A tryptophan in a loop near the end of the chain is the landmark of this binding site, and a stretch of helix rich in small, polar residues lies nearby. The target is TcmI, a tetracenomycin polyketide synthesis protein from Thermomonosporaceae, and the binder is a 113-residue nanobody. Every structure and change in binding described here is computed, and none has been measured.

Target: MSRTLIVAKMDRDNADEVKRIFAESDNSELPHLLGVRERRLYRFHDLYFHSIESDESLAAPLAEVRENPLWIDINSRLSGLISAYDPQTWRSPRDAMAEEFYLWRPSR

Starting nanobody: QVQLVESGGGLVQPGRSLRLSCAASGYIGSKPNMAWYRQAPGKQRELVASILRRDKIDYADSVKGRFTISRDNGKNTVYLQMNSLKPEDTAVYYCNVLFGWYWGQGTQVTVSS

In silico complex, binder last:
């Protein structure tokens, strides 16, 4: 089980459209192809947070869907609604992924 | 397979103009985000200009007023018109689409006397 947190910029007023785009994409086979178990989208001022829980790291599944129209379409549809947190340091989608620097769980 | 090919680079004198083109082949969706980046020797790659869905455009401060990004969605091509070129604009210029998932090979722009 793996968790990815994506951080970006989003105008607050874009949240409903972004929600619709993900709802449509999540009704396709794309989340299955990526092994996504859970998706949560958060808005805070002009910030966008996207938490993904998946079976495995997304690296290999993302490489496999690279030419898949479902993947290309969702990224194209998000264009202009979501943007880099810092465009001057953005060089690849991995630059939007937050670094986990602490994890705690109860023993049980 | 998505492929991006830049063209239009070269050696020019300060104050001159160049126009870069980047043609995408393969499926890239409808009105994807497209952008130009550049990398000078010893520096990190930096954003020059981007054009997003609904033609939302952004420029680096260093090129505002001199460079213009545009696109032809019918040809899946993005352009960078570079006017009033300075030695500081010397770099390899790269195009990308879809938030940096796909990059071109780059084209060299050299501004020198």
């Amino acid at each position: 089980m793996s968790r990815t947190l994506i951080v970006a910029k989003m105008d607050r007023d874009n949240a409903d459209e972004v929600k619709r785009i993900f709802a449509e994409s999540d009704n396709s086979e794309l989340p299955h192809l990526l092994g996504v178990r859970e998706r949560r989208l958060y808005r805070f001022h002009d910030l966008y947070f996207h938490s993904i829980e998946s079976d495995e790291s997304l690296a290999a599944p993302l490489a496999e869907v690279r030419e898949n129209p479902l993947w290309i379409d969702i990224n194209s549809r998000l264009s202009g609604l979501i943007s880099a947190y810092d465009p001057q340091t953005w060089r690849s989608p991995r630059d939007a992924m937050a670094e986990e620097f602490y994890l705690w769980r109860p023993s049980r | 397979q998505v492929q991006l090919v830049e063209s239009g680079g070269g050696l020019v004198q300060p104050g001159r103009s160049l126009r870069l083109s980047c043609a995408a082949s393969g499926y890239i969706g409808s009105k994807p985000n497209m952008a130009w980046y550049r990398q000078a020797p010893g520096k990190q790659r930096e954003l020059v200009a981007s054009i997003l869905r609904r033609d939302k455009i952004d420029y680096a401060d260093s090129v505002k007023g001199r460079f213009t990004i545009s696109r032809d969605n019918g040809k899946n091509t993005v352009y960078l018109q570079m006017n009033s070129l300075k030695p500081e604009d010397t770099a390899v210029y790269y195009c990308n689409v879809l938030f940096g998932w796909y990059w071109g090979q780059g084209t060299q722009v050299t501004v020198s006397s």

Numbering runs straight along each chain, with no antibody scheme. At the start, the nanobody's first binding loop, CDR1, meets the target from Pro69 to Ser79, and CDR2 sits by the target's Ser79 and Gly80. CDR3 reaches that landmark, Trp90, and rests its own Trp101 against the target's Leu62, Trp71 and Pro93. All mutations are in the nanobody, and each mutant is built from and compared with the best design so far.

Are Leu52→Asn and Leu98→Gly, together, favorable or unfavorable for binding?

Prediction: Favorable. In CDR2, Asn52 lies against the target's Gly80, as the leucine did. In CDR3, Leu98 leaned on the target's Asn75 and Ser76, whereas Gly98 makes a backbone hydrogen bond to Asn75. Removing a greasy side chain may suit this polar patch, though either mutation could be responsible. The nanobody's Ser30 loses its bond to the target's Ser76, and its Phe99 leaves Leu78. Both mutations carry forward.

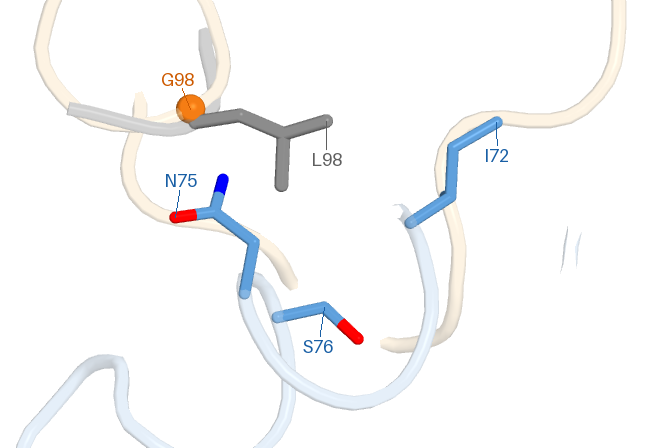
Leu98→Gly beside the target's Ile72, Asn75 and Ser76, with the old side chain in gray, the new in orange and target residues in blue. Only one of the repeated predictions is pictured each time, with dashes for its possible hydrogen bonds; only those that persist from model to model count as bonds in the text.

What's the binding verdict on Asn33→Glu with Phe99→Leu?

Prediction: Much weaker binding. Glu33, in CDR1, keeps the backbone hydrogen bond to the target's Ser79 but adds a charge. Phe99 touched Ser79 and bonded to Trp90 through its backbone, while Leu99 only grazes the target's Ile82, Trp90 and Pro93. Either the charge or the loosened CDR3 could be the cost.

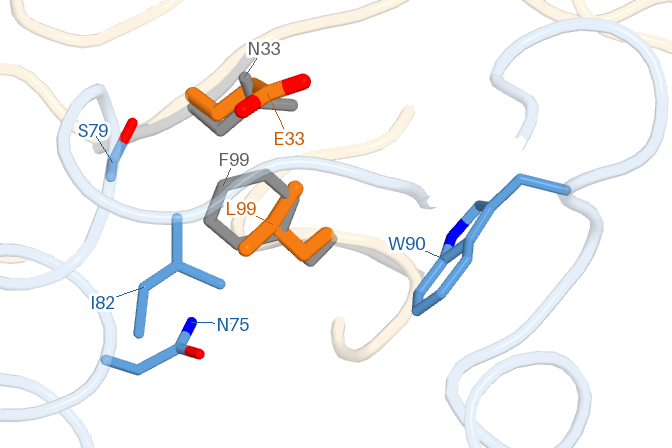
Phe99→Leu and Asn33→Glu near the target's Ser79, Ile82 and Trp90.

Suppose Gly29→Met and Trp101→Phe are introduced. Does binding drop?

Prediction: Yes, it drops. Met29, in CDR1, hardly reaches the target, much like the glycine. Phe101 keeps the tryptophan's contacts with the target's Leu62, Trp71, Pro93 and Arg66, though a smaller ring may fill the space less well. The nanobody's Tyr27 also trades the target's Pro69 and Asp73 for hydrogen bonds to Asn75 and Ser76, so the cause is unclear.

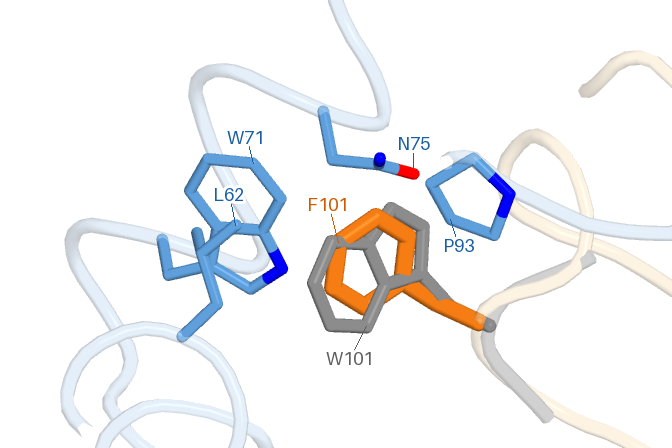
Trp101→Phe among the target's Leu62, Trp71, Asn75 and Pro93.

How do Gly98→Asp and Phe99→Ala rate as changes to the binder?

Prediction: Very harmful, most likely. The mutant cannot be placed reliably on the target, so its contacts are unknown. Aspartate puts a charge where Gly98 bonded to the target's Asn75, and alanine removes the ring that touched Ser79.

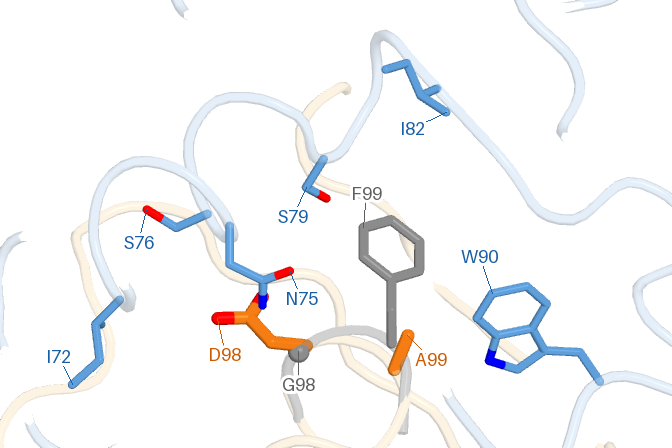
Phe99→Ala and Gly98→Asp laid onto the earlier pose, near the target's Asn75, Ser79 and Trp90.

Is binding impaired by Ser30→Tyr, Pro32→Leu and Trp101→Tyr?

Prediction: Yes, severely, and no dependable binding arrangement emerges. Ser30 and Pro32 only brushed the target's helix around Ser76, and larger residues may crowd it. Tyrosine also brings a hydroxyl to the largely hydrophobic patch that held Trp101.

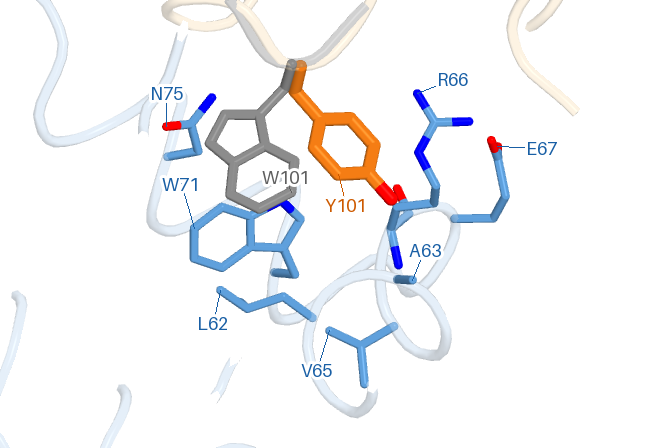
Trp101→Tyr laid onto the earlier pose, near the target's Leu62, Arg66 and Trp71.

Is the pairing of Gly29→Asp and Asn52→Ser favorable or unfavorable?

Prediction: Strongly unfavorable, with the nanobody's position left uncertain. Gly29 sat near the target's Asp73, which could repel another aspartate. Serine shortens the side chain that met the target's Gly80, and the two effects cannot be separated.

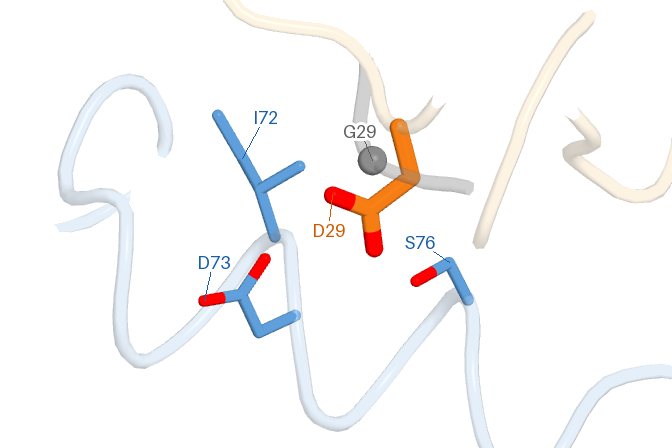
Gly29→Asp laid onto the earlier pose, beside the target's Ile72, Asp73 and Ser76.

What's the verdict on Gly29→Leu, Phe99→Tyr and Gly100→Leu?

Prediction: Far weaker binding, without a trustworthy model of the complex. Gly100 skimmed the target from Trp90 to Pro93, and a leucine may not fit there. The mutant also adds bulk to CDR1 and a hydroxyl to the ring beside the target's Ser79.

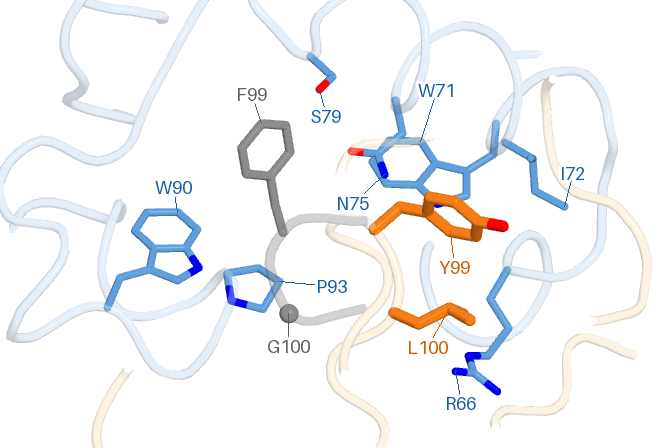
Phe99→Tyr and Gly100→Leu laid onto the earlier pose, near the target's Asn75, Trp90 and Pro93.

If Gly98→Ser and Tyr102→Pro go in, does binding fall?

Prediction: Yes, steeply, and the mutant finds no convincing fit. Tyr102 lay against the target's Arg66 and hydrogen-bonded to its backbone. Proline has neither an aromatic ring nor a hydrogen-bond donor, and together with the loss of Gly98 it may restrict the shape of CDR3.

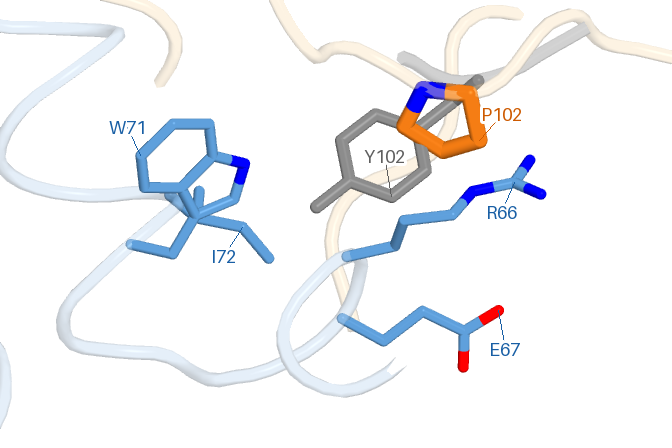
Tyr102→Pro near the target's Arg66, Glu67, Trp71 and Ile72.

How does the combination of Tyr27→Phe, Ser30→Thr and Lys31→Ala rate?

Prediction: Probably very harmful. Tyr27 touched the target's Pro69 and Ile72 and hydrogen-bonded to Asp73, and phenylalanine lacks its hydroxyl. Ser30 and Lys31 made only glancing contact. With no reliable placement for the mutant, the missing hydroxyl is only a suspect.

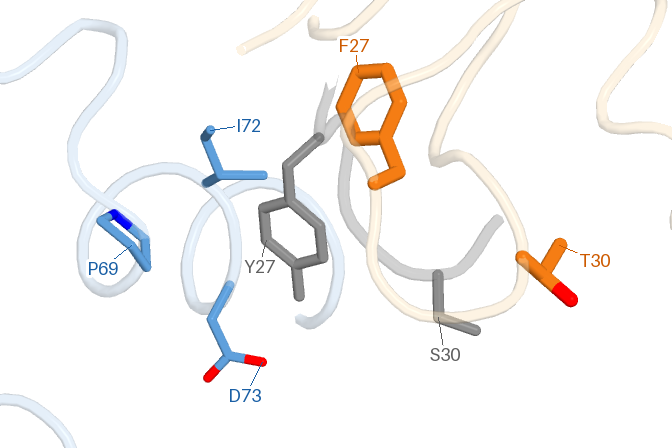
Tyr27→Phe and Ser30→Thr near the target's Pro69, Ile72 and Asp73.

Do Gly29→Phe and Arg54→Asp impair binding?

Prediction: Yes, they do. Phe29 gains contact with the target's Ser76 and Arg77, but Asp54, in CDR2, loses the arginine's hold on Gly80. As in the mutant containing Met29, the nanobody's Tyr27 leaves the target's Pro69 and Asp73, hinting that bulk at position 29 shifts CDR1.

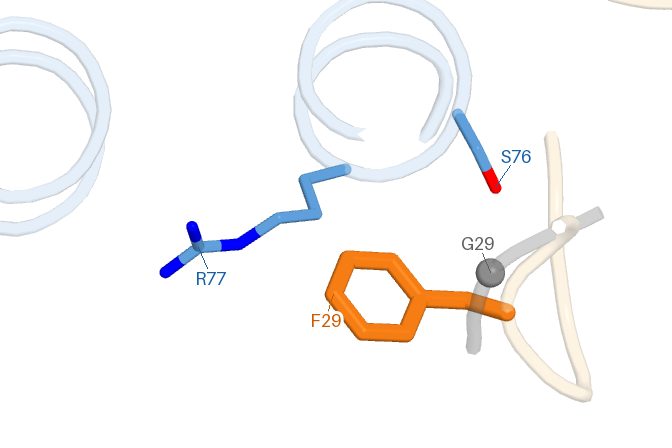
Gly29→Phe beside the target's Ser76 and Arg77, with the old binder laid onto the new pose.

Are Pro32→Gly, Arg53→Asn and Phe99→Leu favorable or unfavorable as a set?

Prediction: Favorable, and the nanobody shifts on the target. Arg53 lay along the target's Arg77 and Ser79, with a backbone bond to the latter. Asn53 instead touches Gly80 and hydrogen-bonds to the backbone of Ser79 and Ile82, a natural job for a short amide at the end of a helix. Leu99 keeps the backbone bond to Trp90 and settles against Ser83, Ala84 and Trp90.

Gly32 makes little contact, like the proline, but may let CDR1 adjust. The neighboring Asn33 gains bonds to the target's Ser79, while Tyr27 leaves Pro69 and Ile72. Leu99 was part of a much weaker mutant alongside Glu33, so its value seems to depend on its company. All three mutations carry forward into the new best design so far.

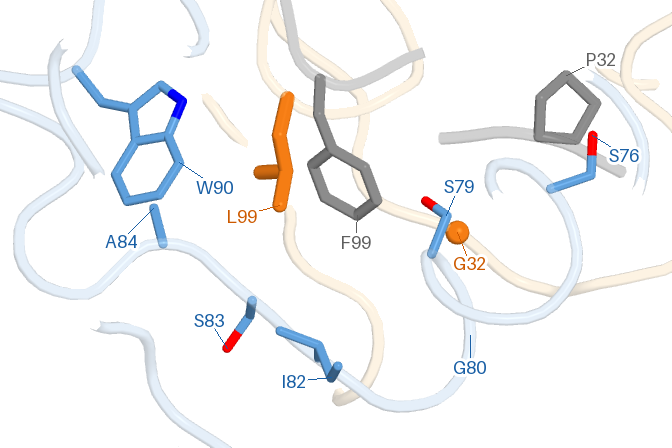
Phe99→Leu and Pro32→Gly near the target's Ser79, Gly80, Ser83, Ala84 and Trp90.

What's the binding verdict on Ile28→Arg, Gly32→Ala and Leu99→Ile?

Prediction: Much weaker binding. Where Ile28 only grazed the target's Ser76, Arg28 bonds to it through the backbone and forms a salt bridge with Asp73. Ile99 keeps the leucine's partners, and Ala32 remains peripheral. The nanobody's Tyr37 does lose its packing against the target's Trp90 and Arg91, and its Asp58 leaves Pro87, but the contacts do not readily explain so large a fall.

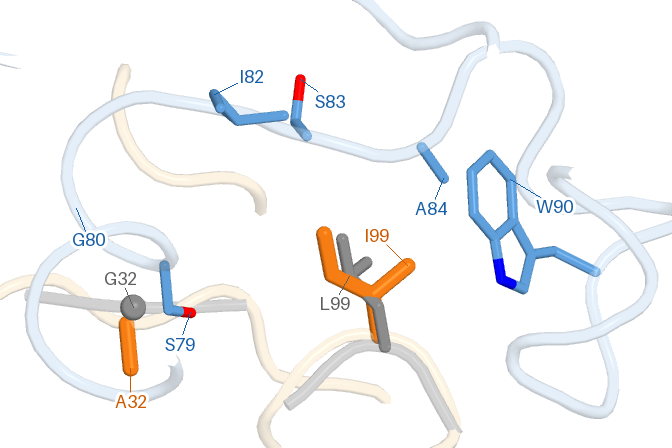
Leu99→Ile and Gly32→Ala near the target's Ser79, Ser83, Ala84 and Trp90.

Suppose Asn53→Arg, Leu99→Glu and Trp101→Phe are introduced. Does binding drop?

Prediction: Yes, sharply, and the complex cannot be modelled with confidence. Glutamate brings a charge to the spot where leucine met the target's Ala84 and Trp90, which is probably costly. The mutant also gives up the Asn53 amide and shrinks the ring beside the target's Trp71.

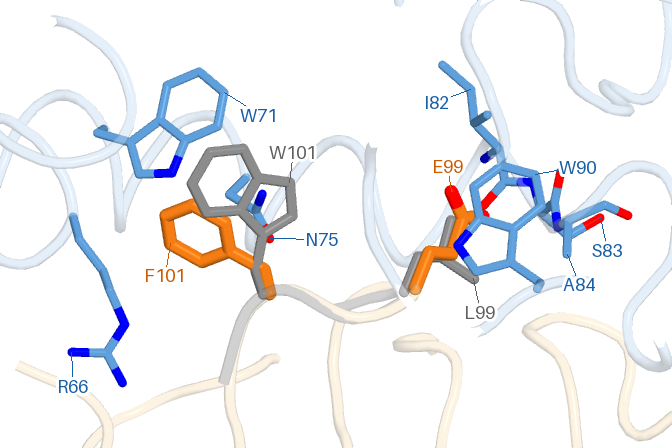
Trp101→Phe and Leu99→Glu laid onto the earlier pose, near the target's Trp71, Ala84 and Trp90.

How do Asn53→Arg, Arg54→Tyr and Leu99→Phe rate?

Prediction: Very harmful, most likely. Arg53 finds no lasting partner, and Tyr54 swaps the arginine's salt bridge with the target's Asp11 for a faint touch on Leu81. Phe99 still holds Trp90 but moves from Ser83 and Ala84 to Leu78, Ser79 and Ile82. The nanobody's Asn33 also loses hydrogen bonds to Ser79 and Ile82, so the damage plausibly lies in this polar network.

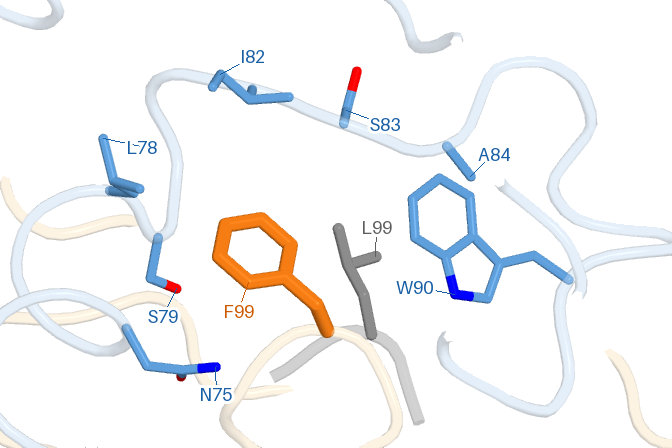
Leu99→Phe among the target's Leu78, Ser79, Ile82 and Trp90.

Is binding impaired by Asn53→Arg, Leu99→Met and Trp101→Thr?

Prediction: Yes, badly, with no credible docked structure. Threonine is probably too small to cover the target's Leu62, Trp71, Asn75 and Pro93 as Trp101 did. Methionine keeps position 99 hydrophobic, but its effect is masked by that change and by the loss of Asn53.

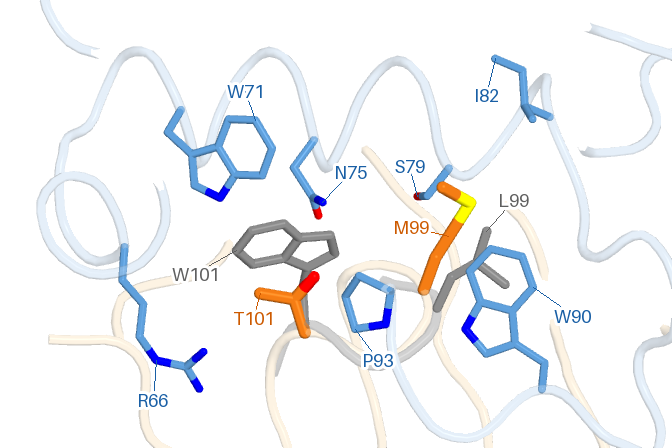
Leu99→Met and Trp101→Thr near the target's Trp71, Ile82, Trp90 and Pro93.

Are Tyr27→Trp and Gly100→Val favorable or unfavorable?

Prediction: Unfavorable. In the best design so far, Tyr27 hydrogen-bonds to the target's Asn75 and lies along Asn75, Ser76 and Ser79. Trp27 keeps only the packing against Asn75 and Ser76. Val100 gains a contact with Asn75 that glycine lacked, but the adjacent Leu99 loses its backbone bond to Trp90. The added bulk seems not to repay the lost hydrogen bonds.

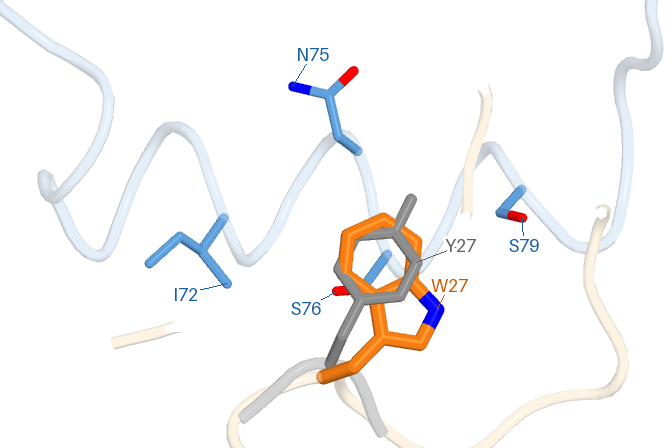
Tyr27→Trp beside the target's Ile72, Asn75, Ser76 and Ser79.

What's the verdict on Asn53→Trp, Arg54→Asn and Gly98→Tyr?

Prediction: Far weaker binding, and where the nanobody would sit is unclear. The mutant removes the amide that bonded to the target's backbone and the charge that paired with its Asp11. It also puts a large ring where Gly98 passed close to the target's Asn75 and Ser79.

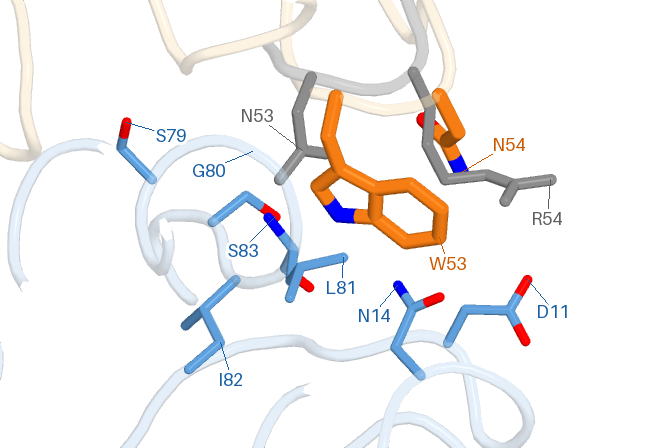
Asn53→Trp and Arg54→Asn laid onto the earlier pose, near the target's Asp11, Ser79, Gly80 and Ile82.

The best design overall carries Pro32→Gly, Leu52→Asn, Arg53→Asn, Leu98→Gly and Phe99→Leu. It is predicted to bind far better than the starting nanobody, with moderate confidence in the modelled interface.

Final nanobody: QVQLVESGGGLVQPGRSLRLSCAASGYIGSKGNMAWYRQAPGKQRELVASINNRDKIDYADSVKGRFTISRDNGKNTVYLQMNSLKPEDTAVYYCNVGLGWYWGQGTQVTVSS

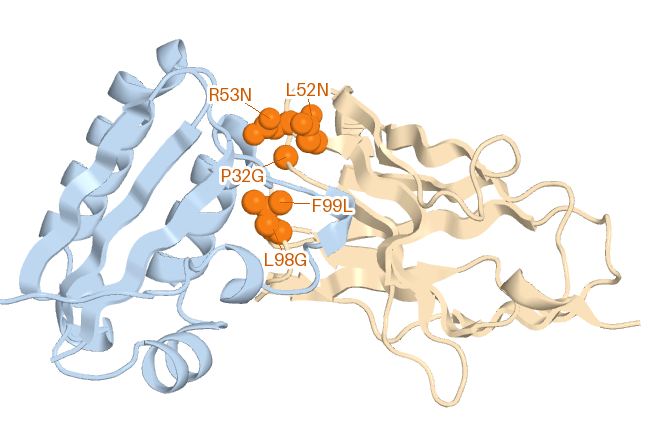
The final complex, with the target in pale blue, the nanobody in pale orange and the side chains that differ from the start as orange spheres.

So what does this target want? Mutations always came in groups, so the lessons for single positions are inferences. Around the target's Ser79 to Ser83, the predictions favor short amides: the nanobody's Asn33 and Asn53 bond to the target's backbone, and Asn52 rests on Ser83. They also favor a hydrogen-bonding aromatic at Tyr27 for the target's Asn75, and a positive charge at Arg54 for its Asp11.

In CDR3, the predictions favor leucine at position 99 against the target's Ala84 and Trp90, provided the surrounding loops suit it. A large aromatic, Trp101, covers the target's Leu62, Trp71 and Pro93, and Tyr102 holds its Arg66 and Trp71. The nanobody's framework contributes too, with Tyr37 on the target's Trp90 and Arg91, and Leu47 on Pro87 and Gln88.

The predictions argue against adding side chains to the nanobody's glycines at 29, 32, 98 and 100, shrinking Trp101, or placing acids at 33, 54 or 99. Every mutant that did so is predicted to bind more weakly than the design it came from, even when it gained new contacts.